Substitutions in a minibinder against an M24 family metallopeptidase

The starting design was a 93-residue helical minibinder, modelled with three helices lying against an M24 family metallopeptidase from Actinomycetes. All structures and effects on binding here were computed, not measured.

Target sequence: MIAEVFCLFGMHQTQHQVTIAVGDVHEDVERAAGVARASYDAGLKGLRANRKFDEVGEEMLEPVLAAGGWMRGPQIHGLNPLVPIARIPMNFGQLDHIERYPDLPGSVPAVDSDMIPEPGMTFAFEPSCGFGNRAVTIGGTVIVGDDGPAELNPYTAQLLRAG

Starting binder: HHPLTPEEKNIARHAIFFTQSLINVLENQPGASDEYITKILLVIIAFAIQIEQFLDIVDALYEIYKQGVKDRKKLLEKLKKALKDMEEALKNS

Folding the sequences together gives this model.
Amino acid sequence: MIAEVFCLFGMHQTQHQVTIAVGDVHEDVERAAGVARASYDAGLKGLRANRKFDEVGEEMLEPVLAAGGWMRGPQIHGLNPLVPIARIPMNFGQLDHIERYPDLPGSVPAVDSDMIPEPGMTFAFEPSCGFGNRAVTIGGTVIVGDDGPAELNPYTAQLLRAG
Amino acid sequence: HHPLTPEEKNIARHAIFFTQSLINVLENQPGASDEYITKILLVIIAFAIQIEQFLDIVDALYEIYKQGVKDRKKLLEKLKKALKDMEEALKNS
């Protein structure tokens, strides 16, 4: 089961991504969870003031590509709706219905890729990894601090298990 | 009205988030470049195209993409309608 929760506080949003396994877990799900966690860890390590947003996104993408996994959305995006910031590692040519829209470019462009995070900025970490027809998404909200990002939701940065 | 799957709901939430973001840019950043606006528009299309129920929205936004984003008022009107329609679909799921 995949769940996503959004909360608004003033003009800011928070976001949580969690995957919950019930019972025995397929090896592809275990592998996907490990890769998604490696992506999350790369984000925790890389997201700093004085680092370009795109570089952080590339570092978060690397574990998924190295594992040969697929992904369904961004590893990271900004949570301030007044300043849209995103890196979406998708190709239009791989999307359903693309034949109806021949003038779309080959890849989805990055938005504000050269932006440098500042202390107090908020981001959603939502790395996903899939193998075959199985995927895991984990994550939560982080706030840029002086010593790296502060996690609001460390519980959701893992595959959760019930029963 | 066809209910969205759990996966489609997640995709729809992202389409909604970026649609609201572009509305906010258009309303609050008159100096935003056509390139910046076009990039956000393409992100919206990338999420919306994955949901068959949203293809009428994609058709409308694709026509603006092809013509260019010069008519900011027309784009803003289309985005507000798209936002309303996507939120209704999510609510009815």

The binder's first helix set Phe17 and Phe18 against the target's His77. Its second ran along a largely hydrophobic surface including the target's Ile88, Phe92 and Leu95, and its third met the target's Arg100 through Leu104. Each trial substituted binder residues in the running best.

Trial 1 introduced Ile45 to Tyr, Ile49 to Val and Val58 to Asn, which lowered the predicted affinity. Tyr45 added contact with the target's Tyr101, but the shorter Val49 lost the target's His97 and Ile98, and Asn58 put a polar group against the Tyr101 ring. Poorer hydrophobic packing may have been the cost.

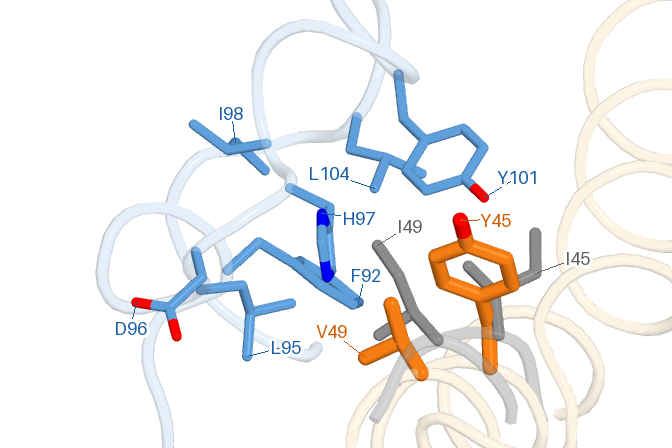
Binder Ile49 to Val and Ile45 to Tyr near target Ile98, Tyr101 and Leu104, with old side chains gray, new ones orange and target residues blue. Only one of the repeated predictions is pictured each time, with dashes for its possible hydrogen bonds; only those that persist from model to model count as bonds in the text.

With Leu42 to Trp, Tyr65 to Asp and Lys66 to Asn in trial 2, the binder was predicted to bind about as well as before. Trp42 kept leucine's partners, the target's Phe92, Pro105 and Pro109, while Asp65 and Asn66 only grazed the target's Leu104 and Asp103. The starting design remained the running best.

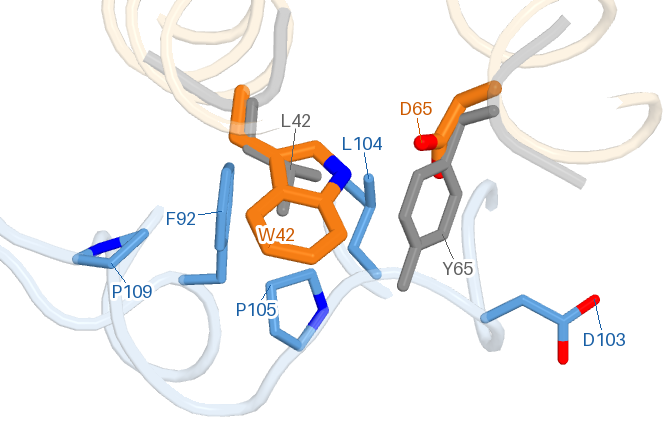
Binder Leu42 to Trp and Tyr65 to Asp near target Phe92, Leu104 and Pro109.

In trial 3, the prediction was that Asn28 to Lys, Leu55 to Glu and Val58 to Ile would make binding stronger. Glu55 gave up the target's His97 but formed a salt bridge with its Arg100, plausibly a better match than leucine for that positive charge. Lys28 settled against the target's Leu82, and Ile58 stayed on its Tyr101. All three were carried forward.

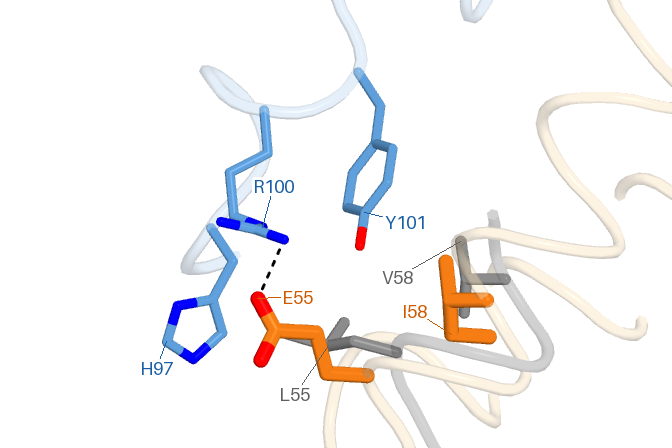
Binder Leu55 to Glu and Val58 to Ile near target His97, Arg100 and Tyr101.

Trial 4, Tyr36 to Lys, Gln50 to Thr and Ile58 to Val, was computed to be favorable. Lys36 kept contact with the target's Val111 and added a salt bridge to its Asp112, which tyrosine could not offer. The compact Thr50 rested on the target's Leu95, where glutamine had been loose. This became the running best.

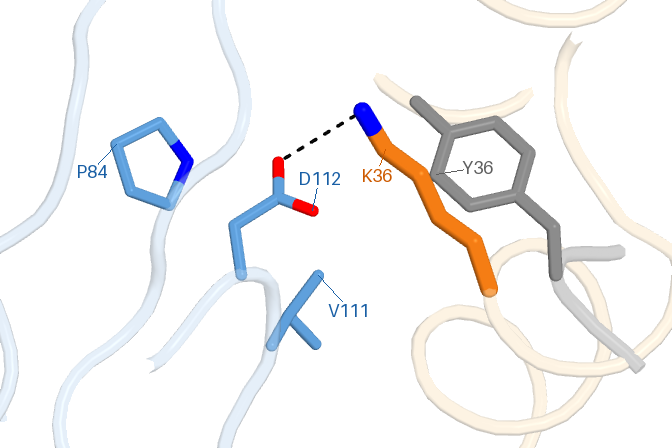
Binder Tyr36 to Lys near target Val111 and Asp112.

Introducing Thr50 to Leu and Val58 to Phe in trial 5 sharply lowered the predicted affinity. Leu50 left the target's Leu95 for its Arg72 and Met90, while Phe58 found no partner beyond its Tyr101. Contacts along the binder's first helix also changed, so the extra bulk may have shifted the fit.

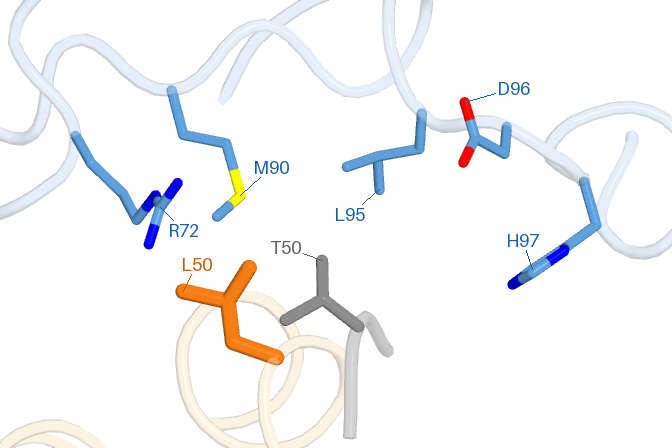
Binder Thr50 to Leu near target Arg72, Met90 and Leu95.

As for trial 6, Glu7 to Asp, Ala46 to Lys and Tyr65 to Trp, the modelled binding ended up far worse. Asp7 retained the salt bridge to the target's Arg72, and Trp65 broadened its contacts. Lys46 lost the target's Phe92 and lay against its Ile88, Met90 and Val108, probably a costly place for a charge.

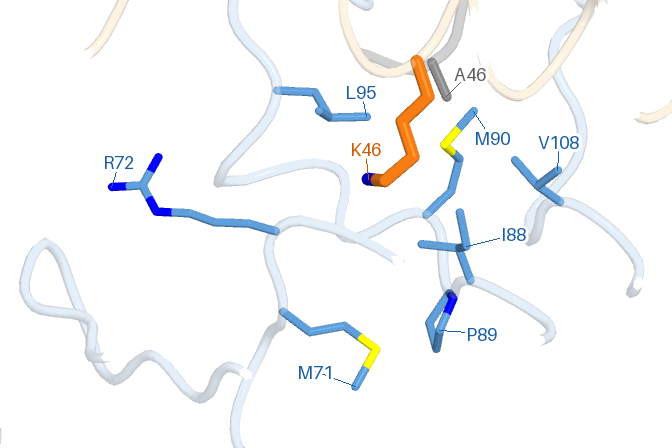
Binder Ala46 to Lys near target Arg72, Ile88, Met90 and Val108.

In trial 7, Arg13 to Ile, Phe17 to Val and Glu55 to Tyr were expected to make binding much weaker. Position 13 made little contact either way. Val17 lost the ring's packing on the target's Gln13, His77 and Leu79, and Tyr55 exchanged the salt bridge with the target's Arg100 for contact with its His97. Either loss could have mattered.

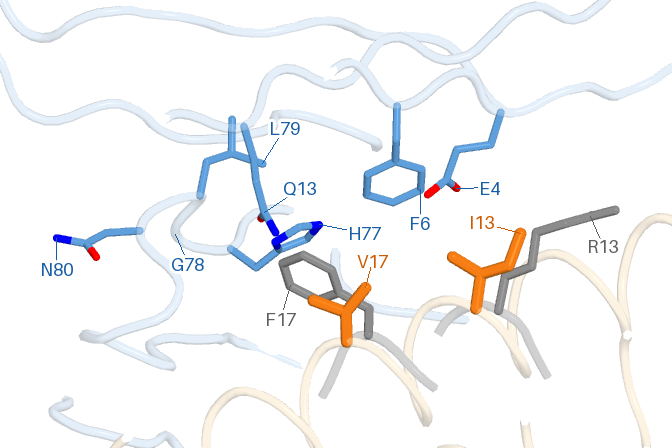
Binder Phe17 to Val and Arg13 to Ile near target Phe6, His77 and Leu79.

Trial 8, Asn10 to Gln and Phe47 to Gln, was predicted to be unfavorable. Position 10 remained marginal. Phe47 had covered the target's Gly73, Pro74 and Ile88, whereas Gln47 made a hydrogen bond to the backbone of its Arg72, apparently a poor trade for that nonpolar packing.

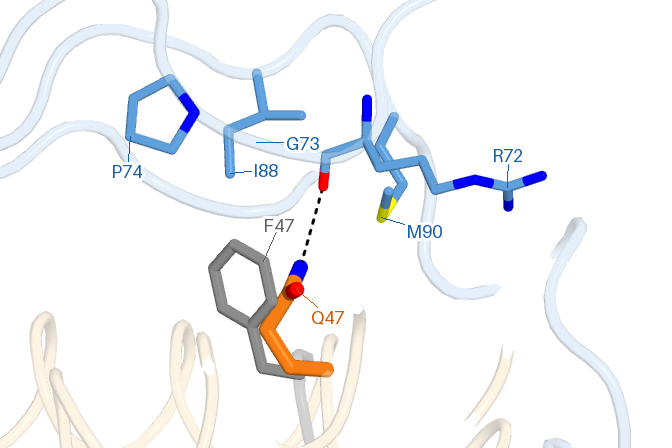
Binder Phe47 to Gln near target Arg72, Pro74 and Ile88.

Trial 9 introduced Lys36 to Asn, Lys39 to Pro and Glu55 to Gln, and the computed affinity fell steeply. Asn36 had no lasting contact, and Gln55 reduced the salt bridge with the target's Arg100 to a hydrogen bond. Pro39 still touched the target's Pro109, but proline may have disturbed the binder's helix.

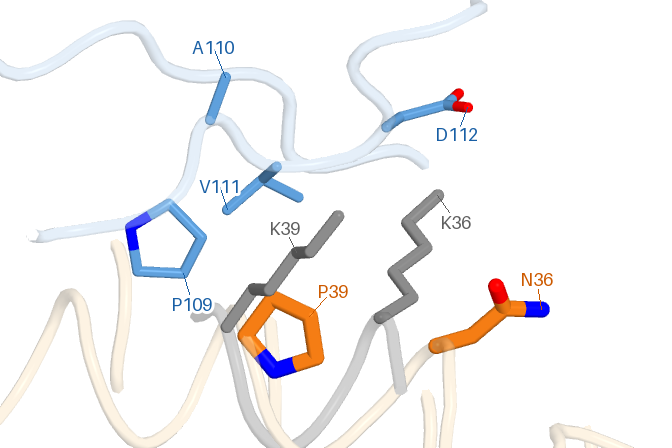
Binder Lys39 to Pro and Lys36 to Asn near target Pro109, Val111 and Asp112.

With Arg13 to His, Lys28 to Val and Phe47 to Leu in trial 10, the binder was predicted to bind far worse. Positions 13 and 28 hardly met the target before or after. Leu47 kept the target's Ile88 but lost its Gly73 and Pro74, suggesting that this spot needed the ring's breadth as well as its hydrophobicity.

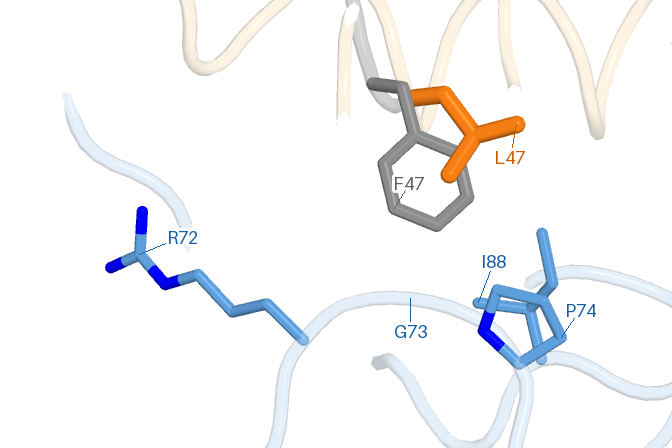
Binder Phe47 to Leu near target Gly73, Pro74 and Ile88.

In trial 11, the prediction was that Leu42 to Ile, Ala46 to Thr and Thr50 to Val would weaken binding. Ile42 kept the same partners and Thr46 added the target's Met90, while Val50 nearly lost its Leu95. These modest changes did not clearly explain the decline.

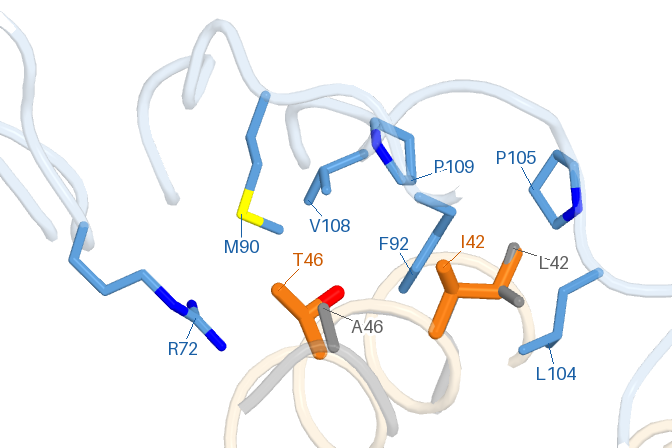
Binder Leu42 to Ile and Ala46 to Thr near target Met90, Phe92 and Val108.

Trial 12, Glu7 to Lys, Lys28 to Arg and Ile49 to Trp, was computed to be strongly unfavorable. Lys7 replaced a salt bridge with a like charge beside the target's Arg72, and Arg28 stayed peripheral. Trp49 reached further, to the target's Phe92, Asp96 and Leu104, but the binder's Ile45 lost its contact with Leu104. Repulsion and crowding were both plausible causes.

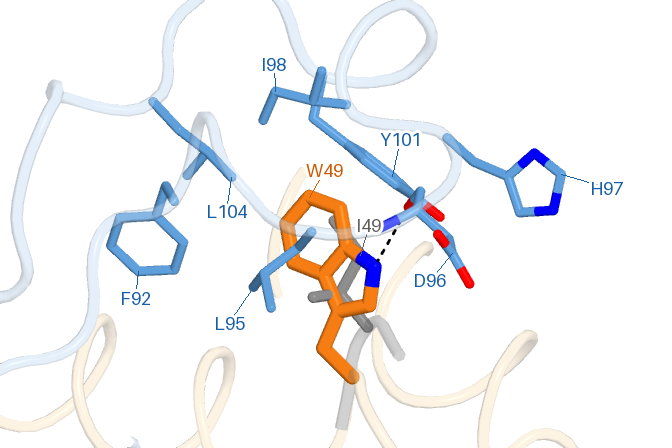
Binder Ile49 to Trp near target Phe92, Asp96, Ile98 and Leu104.

Introducing Lys36 to Tyr and Thr50 to Gln in trial 13 lowered the predicted affinity. The salt bridge to the target's Asp112 disappeared, while Gln50 still touched its Leu95. Since this undid trial 4 except at position 58, that earlier gain probably came from Lys36, Thr50 or both.

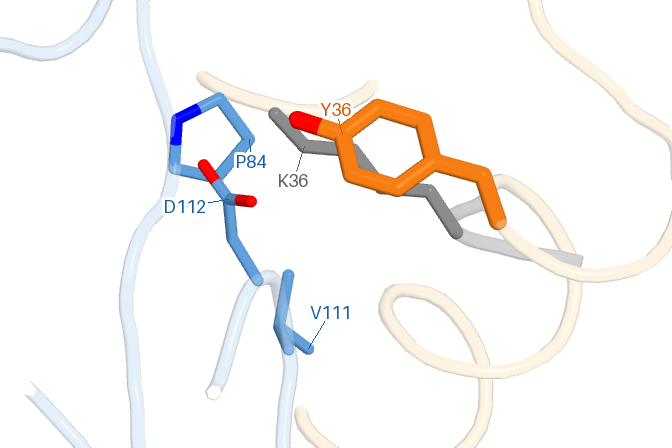
Binder Lys36 to Tyr near target Val111 and Asp112.

As for trial 14, Ala46 to Tyr and Leu79 to Ala, the modelled binding ended up better. Alanine at 46 had touched only the target's Phe92 and Val108. Tyrosine added its Ile88, Met90 and Leu95 and hydrogen bonded to its Arg72, although the binder's Glu7 lost its salt bridge there. Binder position 79 had no lasting target contact, so the ring filling a hydrophobic hollow was the likelier cause, though it was not tested alone. Both substitutions were carried forward.

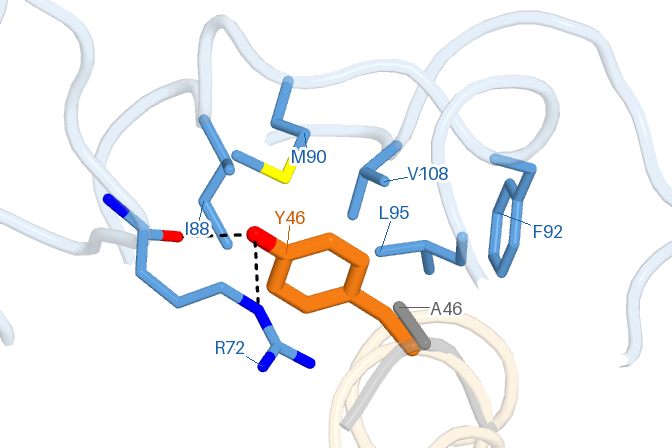
Binder Ala46 to Tyr near target Arg72, Ile88, Met90, Phe92 and Leu95.

In trial 15, Phe18 to Met, Glu52 to Met and Glu55 to Tyr were expected to make binding weaker. Met18 kept the target's His77 and Ile85, and Met52 and Tyr55 both engaged its His97. However, the salt bridge to the target's Arg100 vanished, and the binder's Tyr46 lost contacts with the target's Arg72, which may have outweighed those gains.

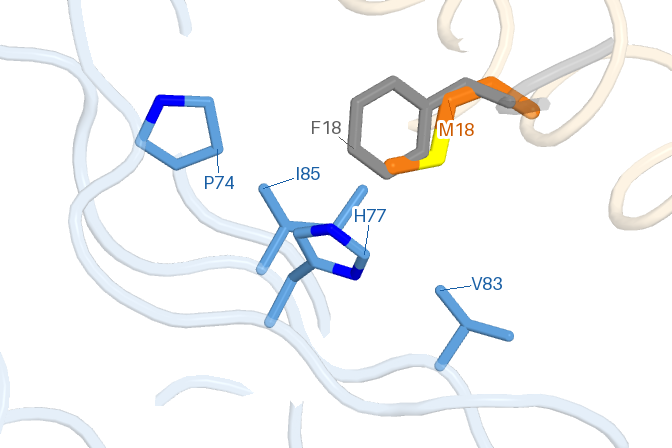
Binder Phe18 to Met near target His77 and Ile85.

Trial 16, Phe18 to Met, Phe47 to Asn and Ile49 to Met, was predicted to be highly unfavorable. This time Met18 lost the target's His77, and Met49 traded its His97 for its Phe92 and Leu104. Asn47 no longer held the target's Pro74 or Ile88, again pointing to a need for the ring.

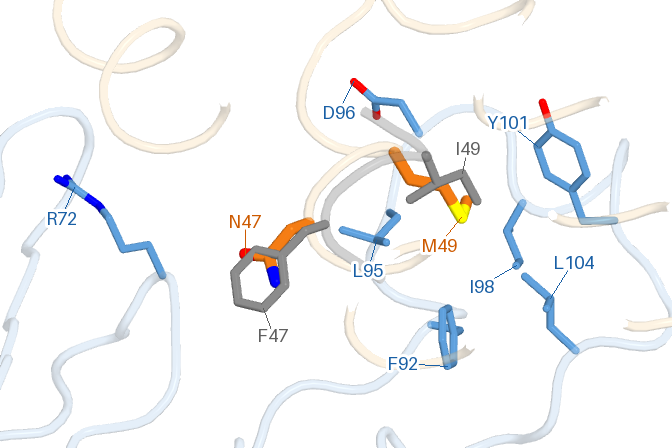
Binder Ile49 to Met and Phe47 to Asn near target Arg72, Phe92, Ile98 and Leu104.

Trial 17 introduced Glu52 to Arg, Asp59 to Asn and Tyr62 to Ser, greatly lowering the computed affinity. Position 52 stayed marginal. Asn59 kept its hydrogen bond to the target's Tyr101 but lost the salt bridge to its Arg100, and Ser62 was too short to reach its Asp103 and Leu104. Together these probably loosened the binder's third helix from the target.

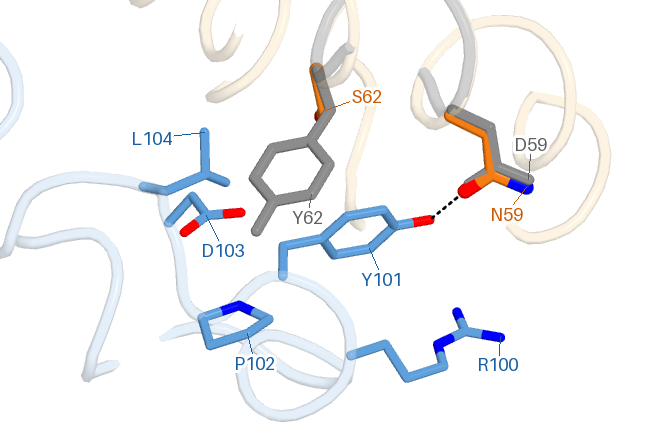
Binder Tyr62 to Ser and Asp59 to Asn near target Arg100, Tyr101, Asp103 and Leu104.

With Lys39 to Trp and Tyr46 to Gln in trial 18, the binder was predicted to bind worse. Trp39 spread onto the target's Pro84, Ile85, Ala86 and Val111. Gln46 hydrogen bonded to the backbone of the target's Met90 but lost its Arg72 and Ile88, a loss that the tryptophan apparently could not offset.

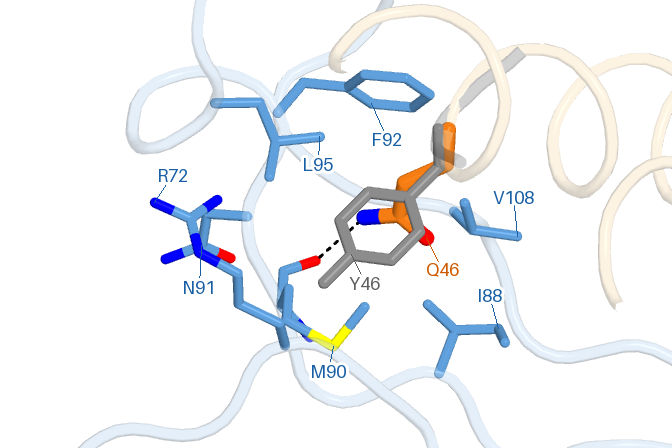
Binder Tyr46 to Gln near target Arg72, Ile88 and Met90.

The overall best came from trial 14. It carried Asn28 to Lys, Tyr36 to Lys, Ala46 to Tyr, Gln50 to Thr, Leu55 to Glu and Leu79 to Ala, and was predicted to bind far better than the start, with a confidently modelled interface.

Final binder: HHPLTPEEKNIARHAIFFTQSLINVLEKQPGASDEKITKILLVIIYFAITIEQFEDIVDALYEIYKQGVKDRKKLLEKAKKALKDMEEALKNS

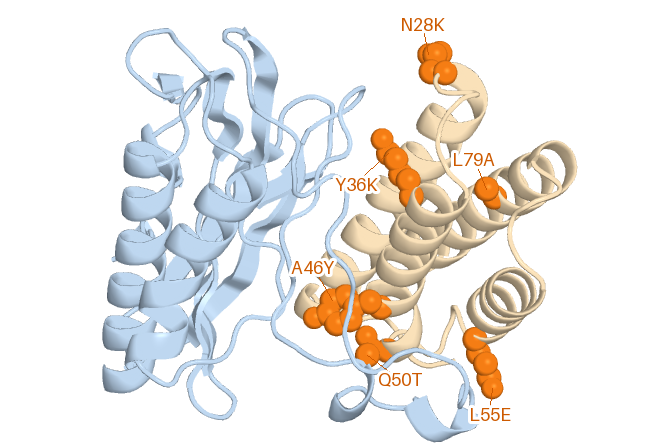
The whole final complex, with the target pale blue, the binder pale orange and side chains that differ from the start as orange spheres.

Substitutions were tested in groups, so single-position preferences remain inferences. The predictions favored a hydrophobic center on the binder's second helix: Tyr46 spanning the target's Arg72, Met90 and Phe92, Phe47 over its Pro74 and Ile88, Ile49 against its Ile98 and Tyr101, and a small Thr50 on its Leu95. On either side they favored aromatic rings, with the binder's Phe17 and Phe18 at the target's His77 and Tyr62 at its Asp103 and Leu104. They also favored complementary charges, with the binder's Lys36 facing the target's Asp112, and Glu55 and Asp59 facing its Arg100. The changes to avoid, on these predictions, were removing those rings or charges, putting lysine at binder position 7 or 46, putting proline in the second helix, and adding much bulk at 49, 50 or 58.